# Mutating a nanobody against the UPF0235 protein DVU_1374

The starting design is a nanobody whose three binding loops, CDR1, CDR2 and CDR3, rest against helices and loops of the UPF0235 protein DVU_1374 from Desulfovibrionaceae. Every structure and binding effect here is a prediction, and nothing has been measured.

Target sequence: MADRPAYVEAMGDGRWALLVWVQPGAKKDGLAGVADGRLRVRLSAPAVDNKANRGLERYMASLLGVRPARVSVASGQTSRRKRVVIESDAEPDWASLYETMQERNL

Starting nanobody: QVQLVESGGGLVRTGGSLRLSCAASGSISSMNLFKWYRQAPGLQREWIATIFDPDRMIYASSVEGRFTGSRENEETVYLYLNNLEPEDTAVYYCEVYDYDTGEKYWGQGTQVTVSS

Predicted complex (target, then binder):
């Protein structure tokens, strides 16, 4: 049985919630680990509501190998603490997030 | 049912190169994830690369800069192995995760042997 990260909640009906903390205005998109039950995400998009949220949706989709249309910021649109929903009948491959963090060990 | 076939392994000298292929047959979703793993004798299977859809790749630090993944299409990926060392000797496996069915499939593997 695969372990689901603490920052992931199954919502049912093919929906999966990720609890994230977002730092906008970074040099490049990246994952900055896990703290306080949230995946920490650096975004290059500026801290303007629409751009940061759309950037987060695209970045999270790319990290999981799902289509961007399947990813939306469901709450926290004006907060660094956001809830991101993934629409996928199959449970997303959460290991890809861990692999992304491991890629930067050197 | 999906079947994966790895190919392209063989015997090469230290510093050599190989191209591995992984081809899926059967019905597989256009939304999928391919990964490459390897397993040397007596060791646990080691993750080495993930090939996303769309074409984004990440690599384990042990192979970064030497190995390059690519995706030809929804059913076929490659792994280019460069500057091979004896420590790269292993059976190389691909895995695909089908986001439509939630199923993971593995191939039978292809042997890579690097001689000094």

Residues are numbered sequentially along each chain, without an antibody numbering scheme. The binder's CDR1 reaches from the target's Val66 and Arg67 to its acidic Asp93 and Glu99. CDR2 lies against the helical residues Leu63, Ser96, Glu99 and Thr100, while CDR3 meets the target near Leu64 and along the loop from Glu91 to Asp93. Each trial makes one mutation in the running best, which at first is this starting design.

## Glutamine in place of Phe52

The binder's Phe52, in CDR2, rests against the target's Leu63 and Ser96. Can a polar amide do the job of this ring?

The mutation is predicted to be very harmful, and the nanobody has no reliable placement. Glutamine probably offers too little nonpolar surface for this patch.

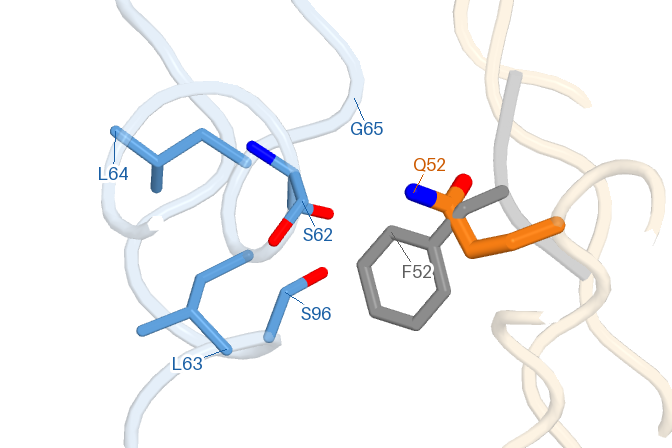
Glutamine (orange) in place of Phe52 (gray), overlaid on the earlier pose, with the target's Leu63 and Ser96 among the residues in blue. The close-ups each come from a single predicted structure, whose polar contacts are dashed; the text counts only contacts that most of the models share.

## Lysine in place of Thr50

Thr50, in the binder's CDR2, hydrogen-bonds to the target's Glu99. What happens when a positive charge faces that acid?

The variant comes out far behind in the prediction, with its binding position uncertain. The charges are complementary, but lysine may be too long for a gap that threonine already spans.

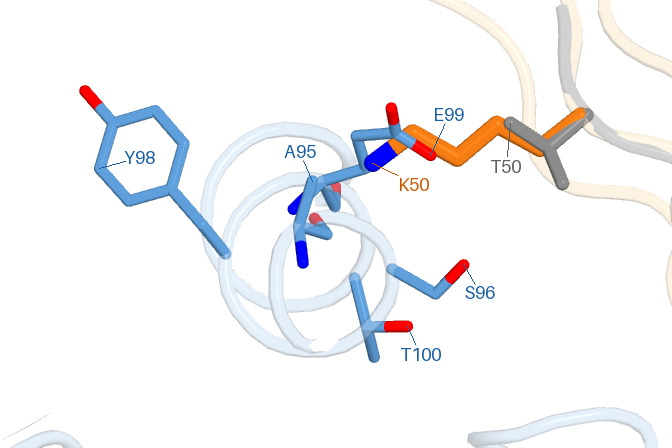
Lysine in place of Thr50, overlaid on the earlier pose near the target's Ser96 and Glu99.

## Glycine in place of Leu33

In CDR1, the binder's Leu33 leans on the target's Asp93. How much does a nonpolar side chain matter beside an acid?

Removing it is predicted to be very harmful, and no dependable complex emerges. Glycine likely leaves a hollow and loosens the loop.

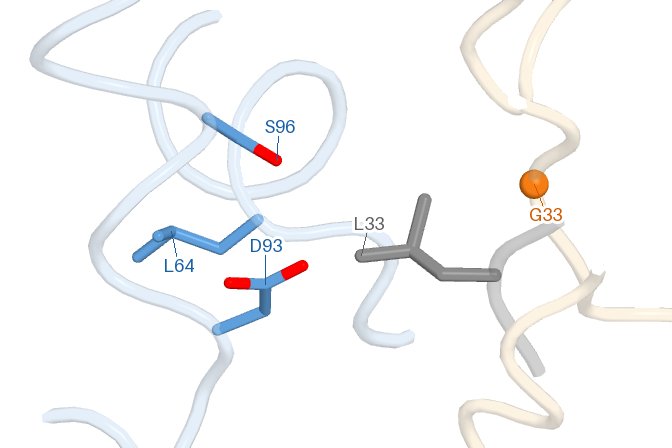
Glycine in place of Leu33, with the target's Leu64, Asp93 and Ser96.

## Serine in place of Tyr97

The binder's Tyr97, in CDR3, hydrogen-bonds to the backbone of the target's Glu91 and lies against Asp93. Is a hydroxyl enough without the ring?

Serine falls far behind in the prediction, and the pose becomes doubtful. Its hydroxyl probably cannot reach the target's backbone, and little remains to cover Asp93.

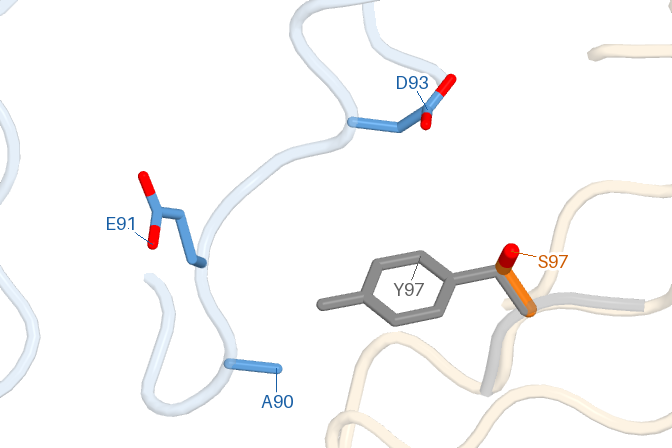
Serine in place of Tyr97, overlaid on the earlier pose beside the target's Ala90, Glu91 and Asp93.

## Asparagine in place of Lys35

The binder's Lys35 forms salt bridges with the target's Asp93 and Glu99. How does a neutral polar residue fare between them?

The predicted harm is large, with no trustworthy binding arrangement. Shorter and uncharged, asparagine presumably leaves these acids without their counterion.

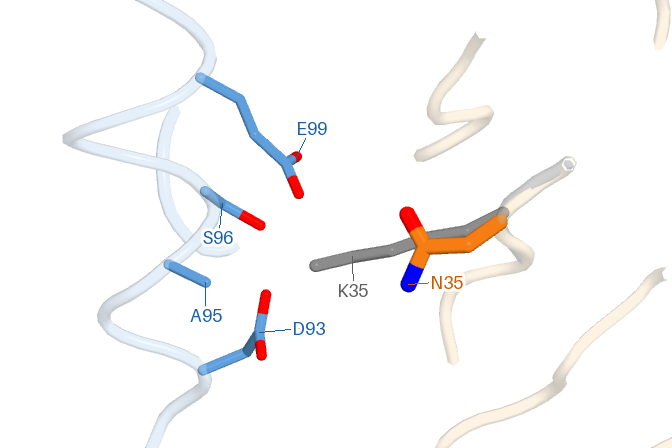
Asparagine in place of Lys35, overlaid on the earlier pose near the target's Asp93 and Glu99.

## Asparagine in place of Arg56

Arg56, in the binder's CDR2, only brushes the target's Ser62, Leu63 and Thr100. What does shortening it and removing its charge do?

This variant comes out far behind in the prediction and lacks a convincing pose. Such light contacts do not explain the loss, though arginine's reach or charge may matter.

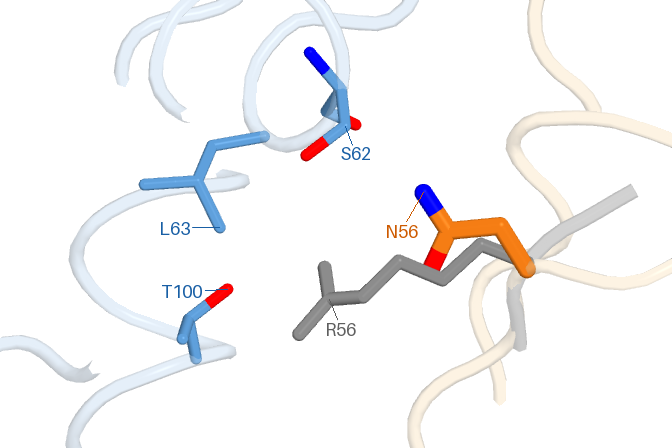
Asparagine in place of Arg56, overlaid on the earlier pose by the target's Ser62, Leu63 and Thr100.

## Threonine in place of Met57

Next along CDR2, the binder's Met57 grazes the target's Glu103. What does a small, branched, polar residue do here?

The mutation is predicted to be helpful, and Thr57 is carried forward in the running best. It grazes Glu103 just as methionine does, so the contacts leave the gain unexplained. Threonine might steady the strand, as beta-branched residues often do.

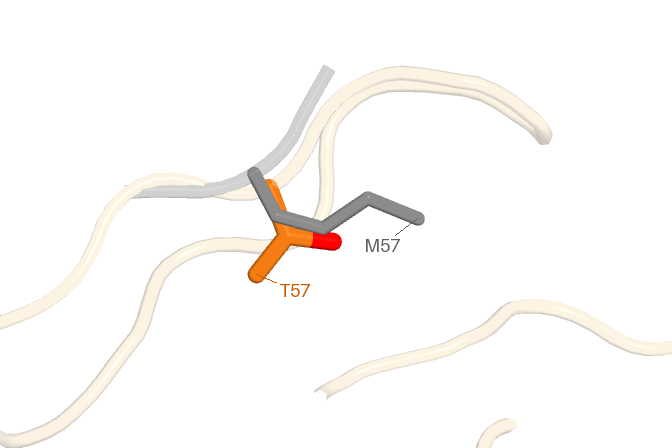
Threonine in place of Met57, with no target residue close enough to be drawn.

## Tryptophan in place of Phe52

In the running best, the binder's Phe52 lies against the target's Leu63, Leu64, Gly65 and Ser96. How does a larger ring system suit this spot?

Tryptophan is predicted to be very harmful, leaving the complex poorly defined. Taken with glutamine, this suggests that the site selects for shape as well as nonpolar character.

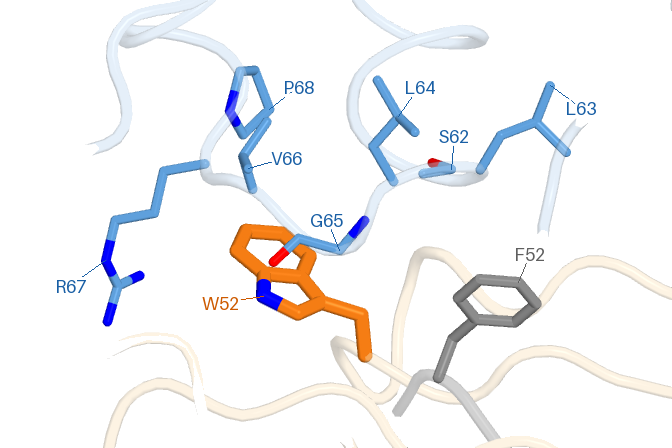
Tryptophan in place of Phe52, with the target's stretch from Ser62 to Pro68.

## Phenylalanine in place of Met31

The binder's Met31, in CDR1, nestles against the target's Val66. Can another hydrophobic residue stand in?

The variant lands far behind in the prediction, without a credible placement. Flexible methionine may follow this surface in a way that a rigid ring cannot.

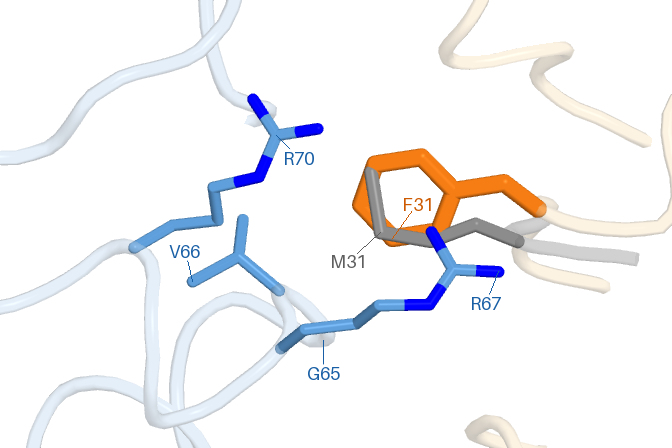
Phenylalanine in place of Met31, with the target's Val66, Arg67 and Arg70.

## Leucine in place of Phe52

The binder's Phe52 still covers the target's Leu63 to Gly65 and Ser96. What about a smaller side chain that stays nonpolar?

Leucine is predicted to be very harmful, and the pose is unreliable. Hydrophobicity alone seems insufficient, perhaps because a branched chain cannot reproduce the ring's flat face.

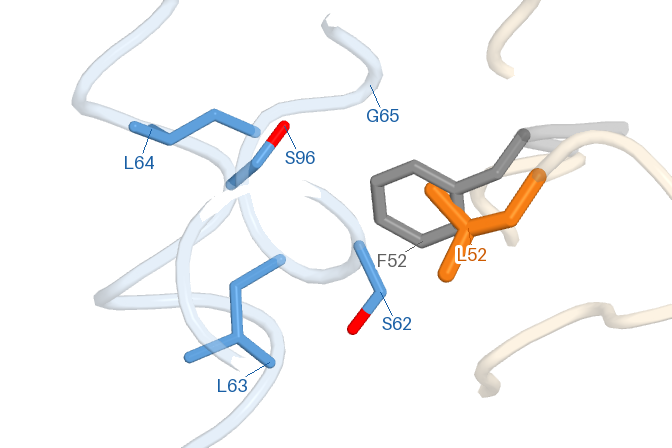
Leucine in place of Phe52, overlaid on the earlier pose near the target's Leu63 and Ser96.

## Histidine in place of Ile58

The binder's Ile58 sits against the target's helical Glu99 and Thr100 and the nearby Glu103. What would a polar ring make of this surface?

Histidine comes out behind in the prediction. The binder shifts, so that His58 meets the target's Tyr59, Ser62 and Leu63 and hydrogen-bonds to Ser62. The binder's Leu33 moves from Asp93 to Leu64 and Gly65. Its Lys35 gains a hydrogen bond to Ser96 but stops packing against Glu99, and its Trp47 loses a hydrogen bond to Glu99. The new contacts apparently do not repay the weakened hold on the acids.

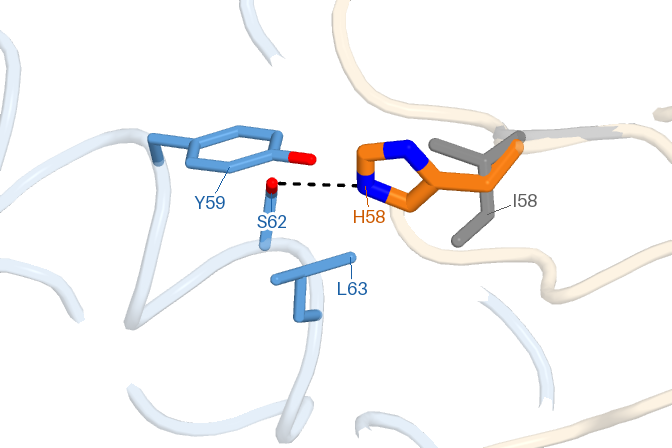
Histidine in place of Ile58, with the earlier binder overlaid on the new pose beside the target's Tyr59, Ser62 and Leu63.

## Arginine in place of Lys104

Lys104, in the binder's CDR3, makes only glancing contact with the target's Asp93. Does it matter which positive residue sits here?

Arginine comes out ahead in the prediction and joins Thr57 in the running best. Arg104 forms a salt bridge with Asp93, probably because its longer side chain and broad guanidinium group reach the carboxylate more easily.

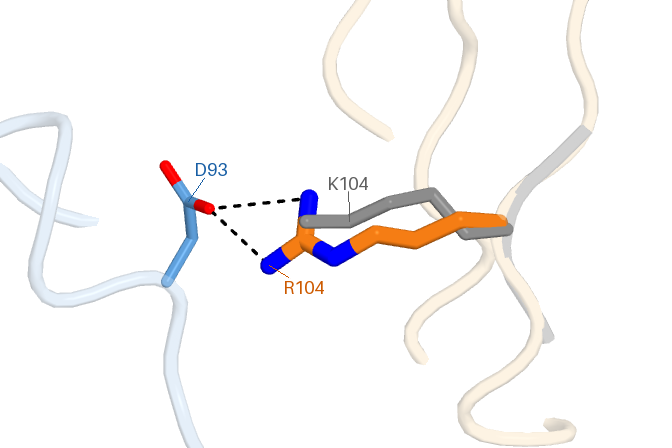
Arginine in place of Lys104, with the target's Asp93.

## Phenylalanine in place of Met31, with Arg104 present

The binder's Met31 now touches the target's Arg70 as well as Val66. How does the ring fare in this setting?

The mutation is again predicted to be very harmful. Phe31 keeps the Val66 contact but not the one with Arg70. The binder's Ser30 also loses its hydrogen bond to Arg67, and its Ile58 parts from Thr100. The stiff ring likely nudges the binder out of its fit.

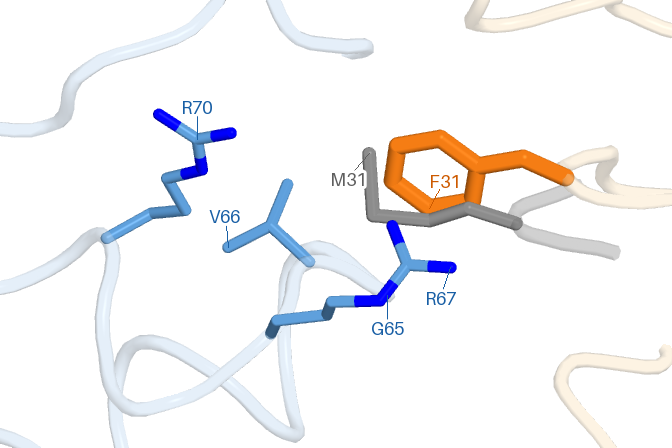
Phenylalanine in place of Met31, with the target's Gly65, Val66, Arg67 and Arg70.

## Proline in place of Leu33

The binder's Leu33 still rests on the target's Asp93. What does a compact, rigid residue do there?

Proline finishes far behind in the prediction, with no settled binding mode. Like glycine, it lacks leucine's reach and changes the backbone's preferences, and either effect could be responsible.

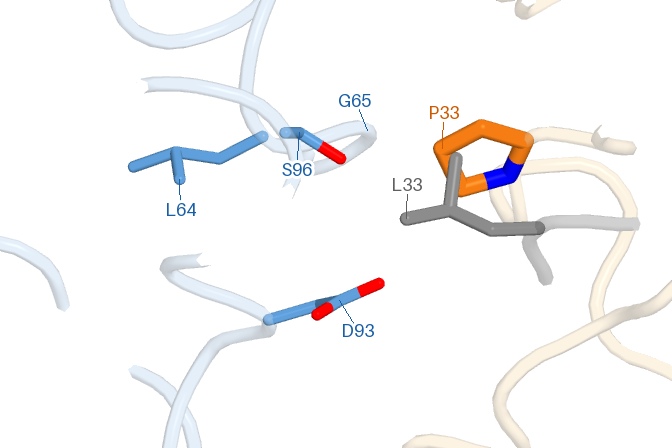
Proline in place of Leu33, with the target's Leu64, Gly65, Asp93 and Ser96.

## Glycine in place of Tyr99

The binder's Tyr99, in CDR3, hydrogen-bonds to the backbone of the target's Leu64 and Asp93 and lies against Val66 and Pro92. What follows when its side chain is removed?

The mutation is predicted to be harmful. Gly99 only skims the target's Gly65, Val66 and Arg70. The binder's Met31 gains contact with Gly65, and its Leu33 with Leu64 and Gly65. However, its Ser30 and Trp47 lose their hydrogen bonds to Arg67 and Glu99, and its Phe52 leaves Ser96. Tyrosine seems to hold the wider interface in register.

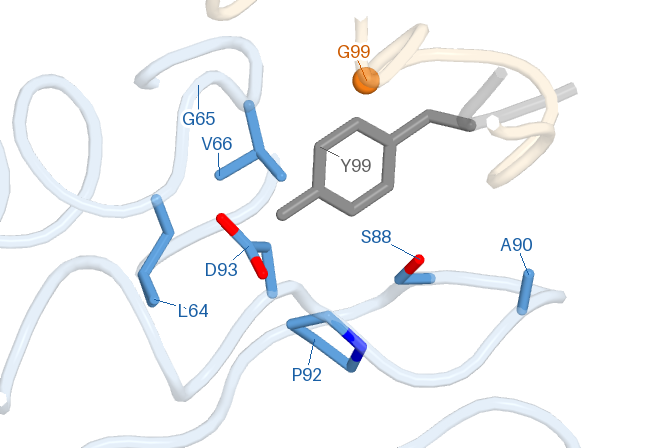
Glycine in place of Tyr99, with the target's Leu64, Val66, Pro92 and Asp93.

## Serine in place of Tyr99

The binder's Tyr99 links the target's Leu64 and Asp93 backbones while covering Val66 and Pro92. Can a small hydroxyl-bearing residue serve?

Serine comes out far behind in the prediction. It hydrogen-bonds to the backbone of the target's Gly65 instead. The binder's Leu33 again meets Leu64 and Gly65, and its Arg56 trades a hydrogen bond to the Ser62 backbone for a salt bridge with Glu103. The binder's Ser30 and Trp47 lose their hydrogen bonds too. Both small replacements probably lack the length to span this site, though the contacts do not clearly show why serine fares worse.

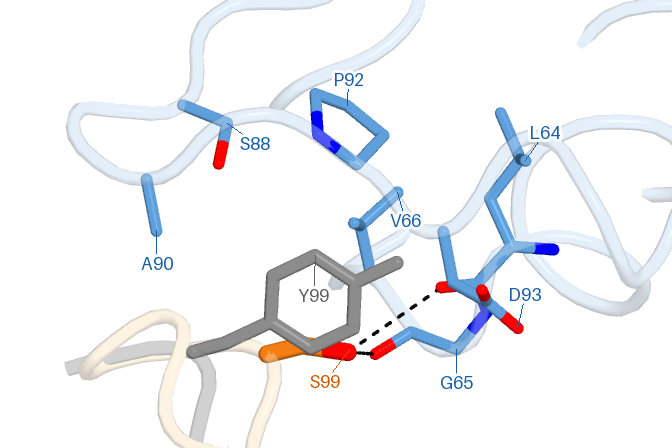
Serine in place of Tyr99, with the target's Leu64, Gly65, Val66, Pro92 and Asp93.

## Valine in place of Gly102

Gly102, in the binder's CDR3, lightly touches the target's Ala90. What does adding a nonpolar side chain do?

Valine is predicted to be very harmful, and the binder's position becomes uncertain. The faint contact explains little. Valine may crowd the target's loop, or CDR3 may need a bend that glycine makes more easily.

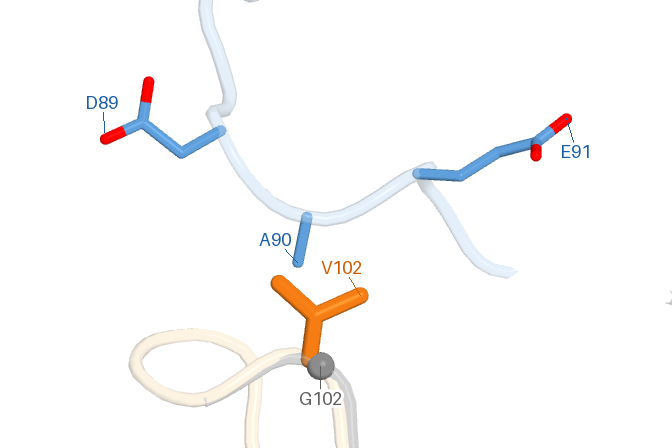
Valine in place of Gly102, overlaid on the earlier pose near the target's Asp89, Ala90 and Glu91.

## Leucine in place of Phe52, with Arg104 present

In the current running best, the binder's Phe52 packs against the target's Ser96. How does leucine compare here?

It comes out behind in the prediction, by a smaller margin than before. Leu52 touches the target's Leu63 instead of Ser96, and the binder's Arg56 loses its hydrogen bond to the Ser62 backbone. Phenylalanine's shape again appears to seat CDR2 better.

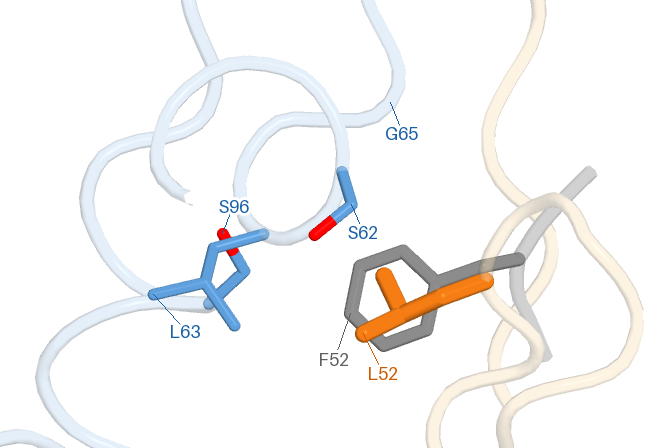
Leucine in place of Phe52, with the target's Ser62, Leu63, Gly65 and Ser96.

## The final design and what the target wants

The best design overall has threonine in place of Met57 and arginine in place of Lys104. It comes out far ahead of the start in the prediction, with a confidently modelled interface.

Final nanobody: QVQLVESGGGLVRTGGSLRLSCAASGSISSMNLFKWYRQAPGLQREWIATIFDPDRTIYASSVEGRFTGSRENEETVYLYLNNLEPEDTAVYYCEVYDYDTGERYWGQGTQVTVSS

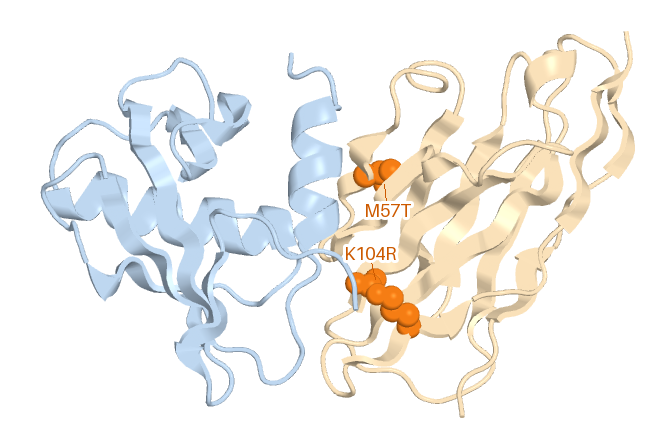
The final complex, with the target in pale blue, the binder in pale orange and the mutated side chains as orange spheres.

The predictions favor a binder that surrounds the target's Asp93 and Glu99 with well-placed partners. The binder's Lys35 bridges both acids, and its Arg104 pairs with Asp93. Its Thr50 and Trp47 hydrogen-bond to Glu99, although Trp47 itself is untested. Geometry seems to count as much as charge, since lysine at position 50 fares badly.

Around the acids, the predictions favor closely fitted side chains on the binder: long tyrosines at 97 and 99 to reach the target's backbone, phenylalanine at 52 over Ser96, flexible methionine at 31 against Val66 and Arg70, leucine at 33 over Asp93, and isoleucine at 58 along the helix. At the rim, they favor arginine at 56, threonine at 57 and glycine at 102.

They disfavor shrinking the tyrosines or Leu33, removing the charge at 35 or 56, putting a ring at 31 or 58, adding bulk at 102, and changing the size or polarity of Phe52. New contacts alone are a poor guide, because the variants that gain them while losing established ones come out behind in the prediction.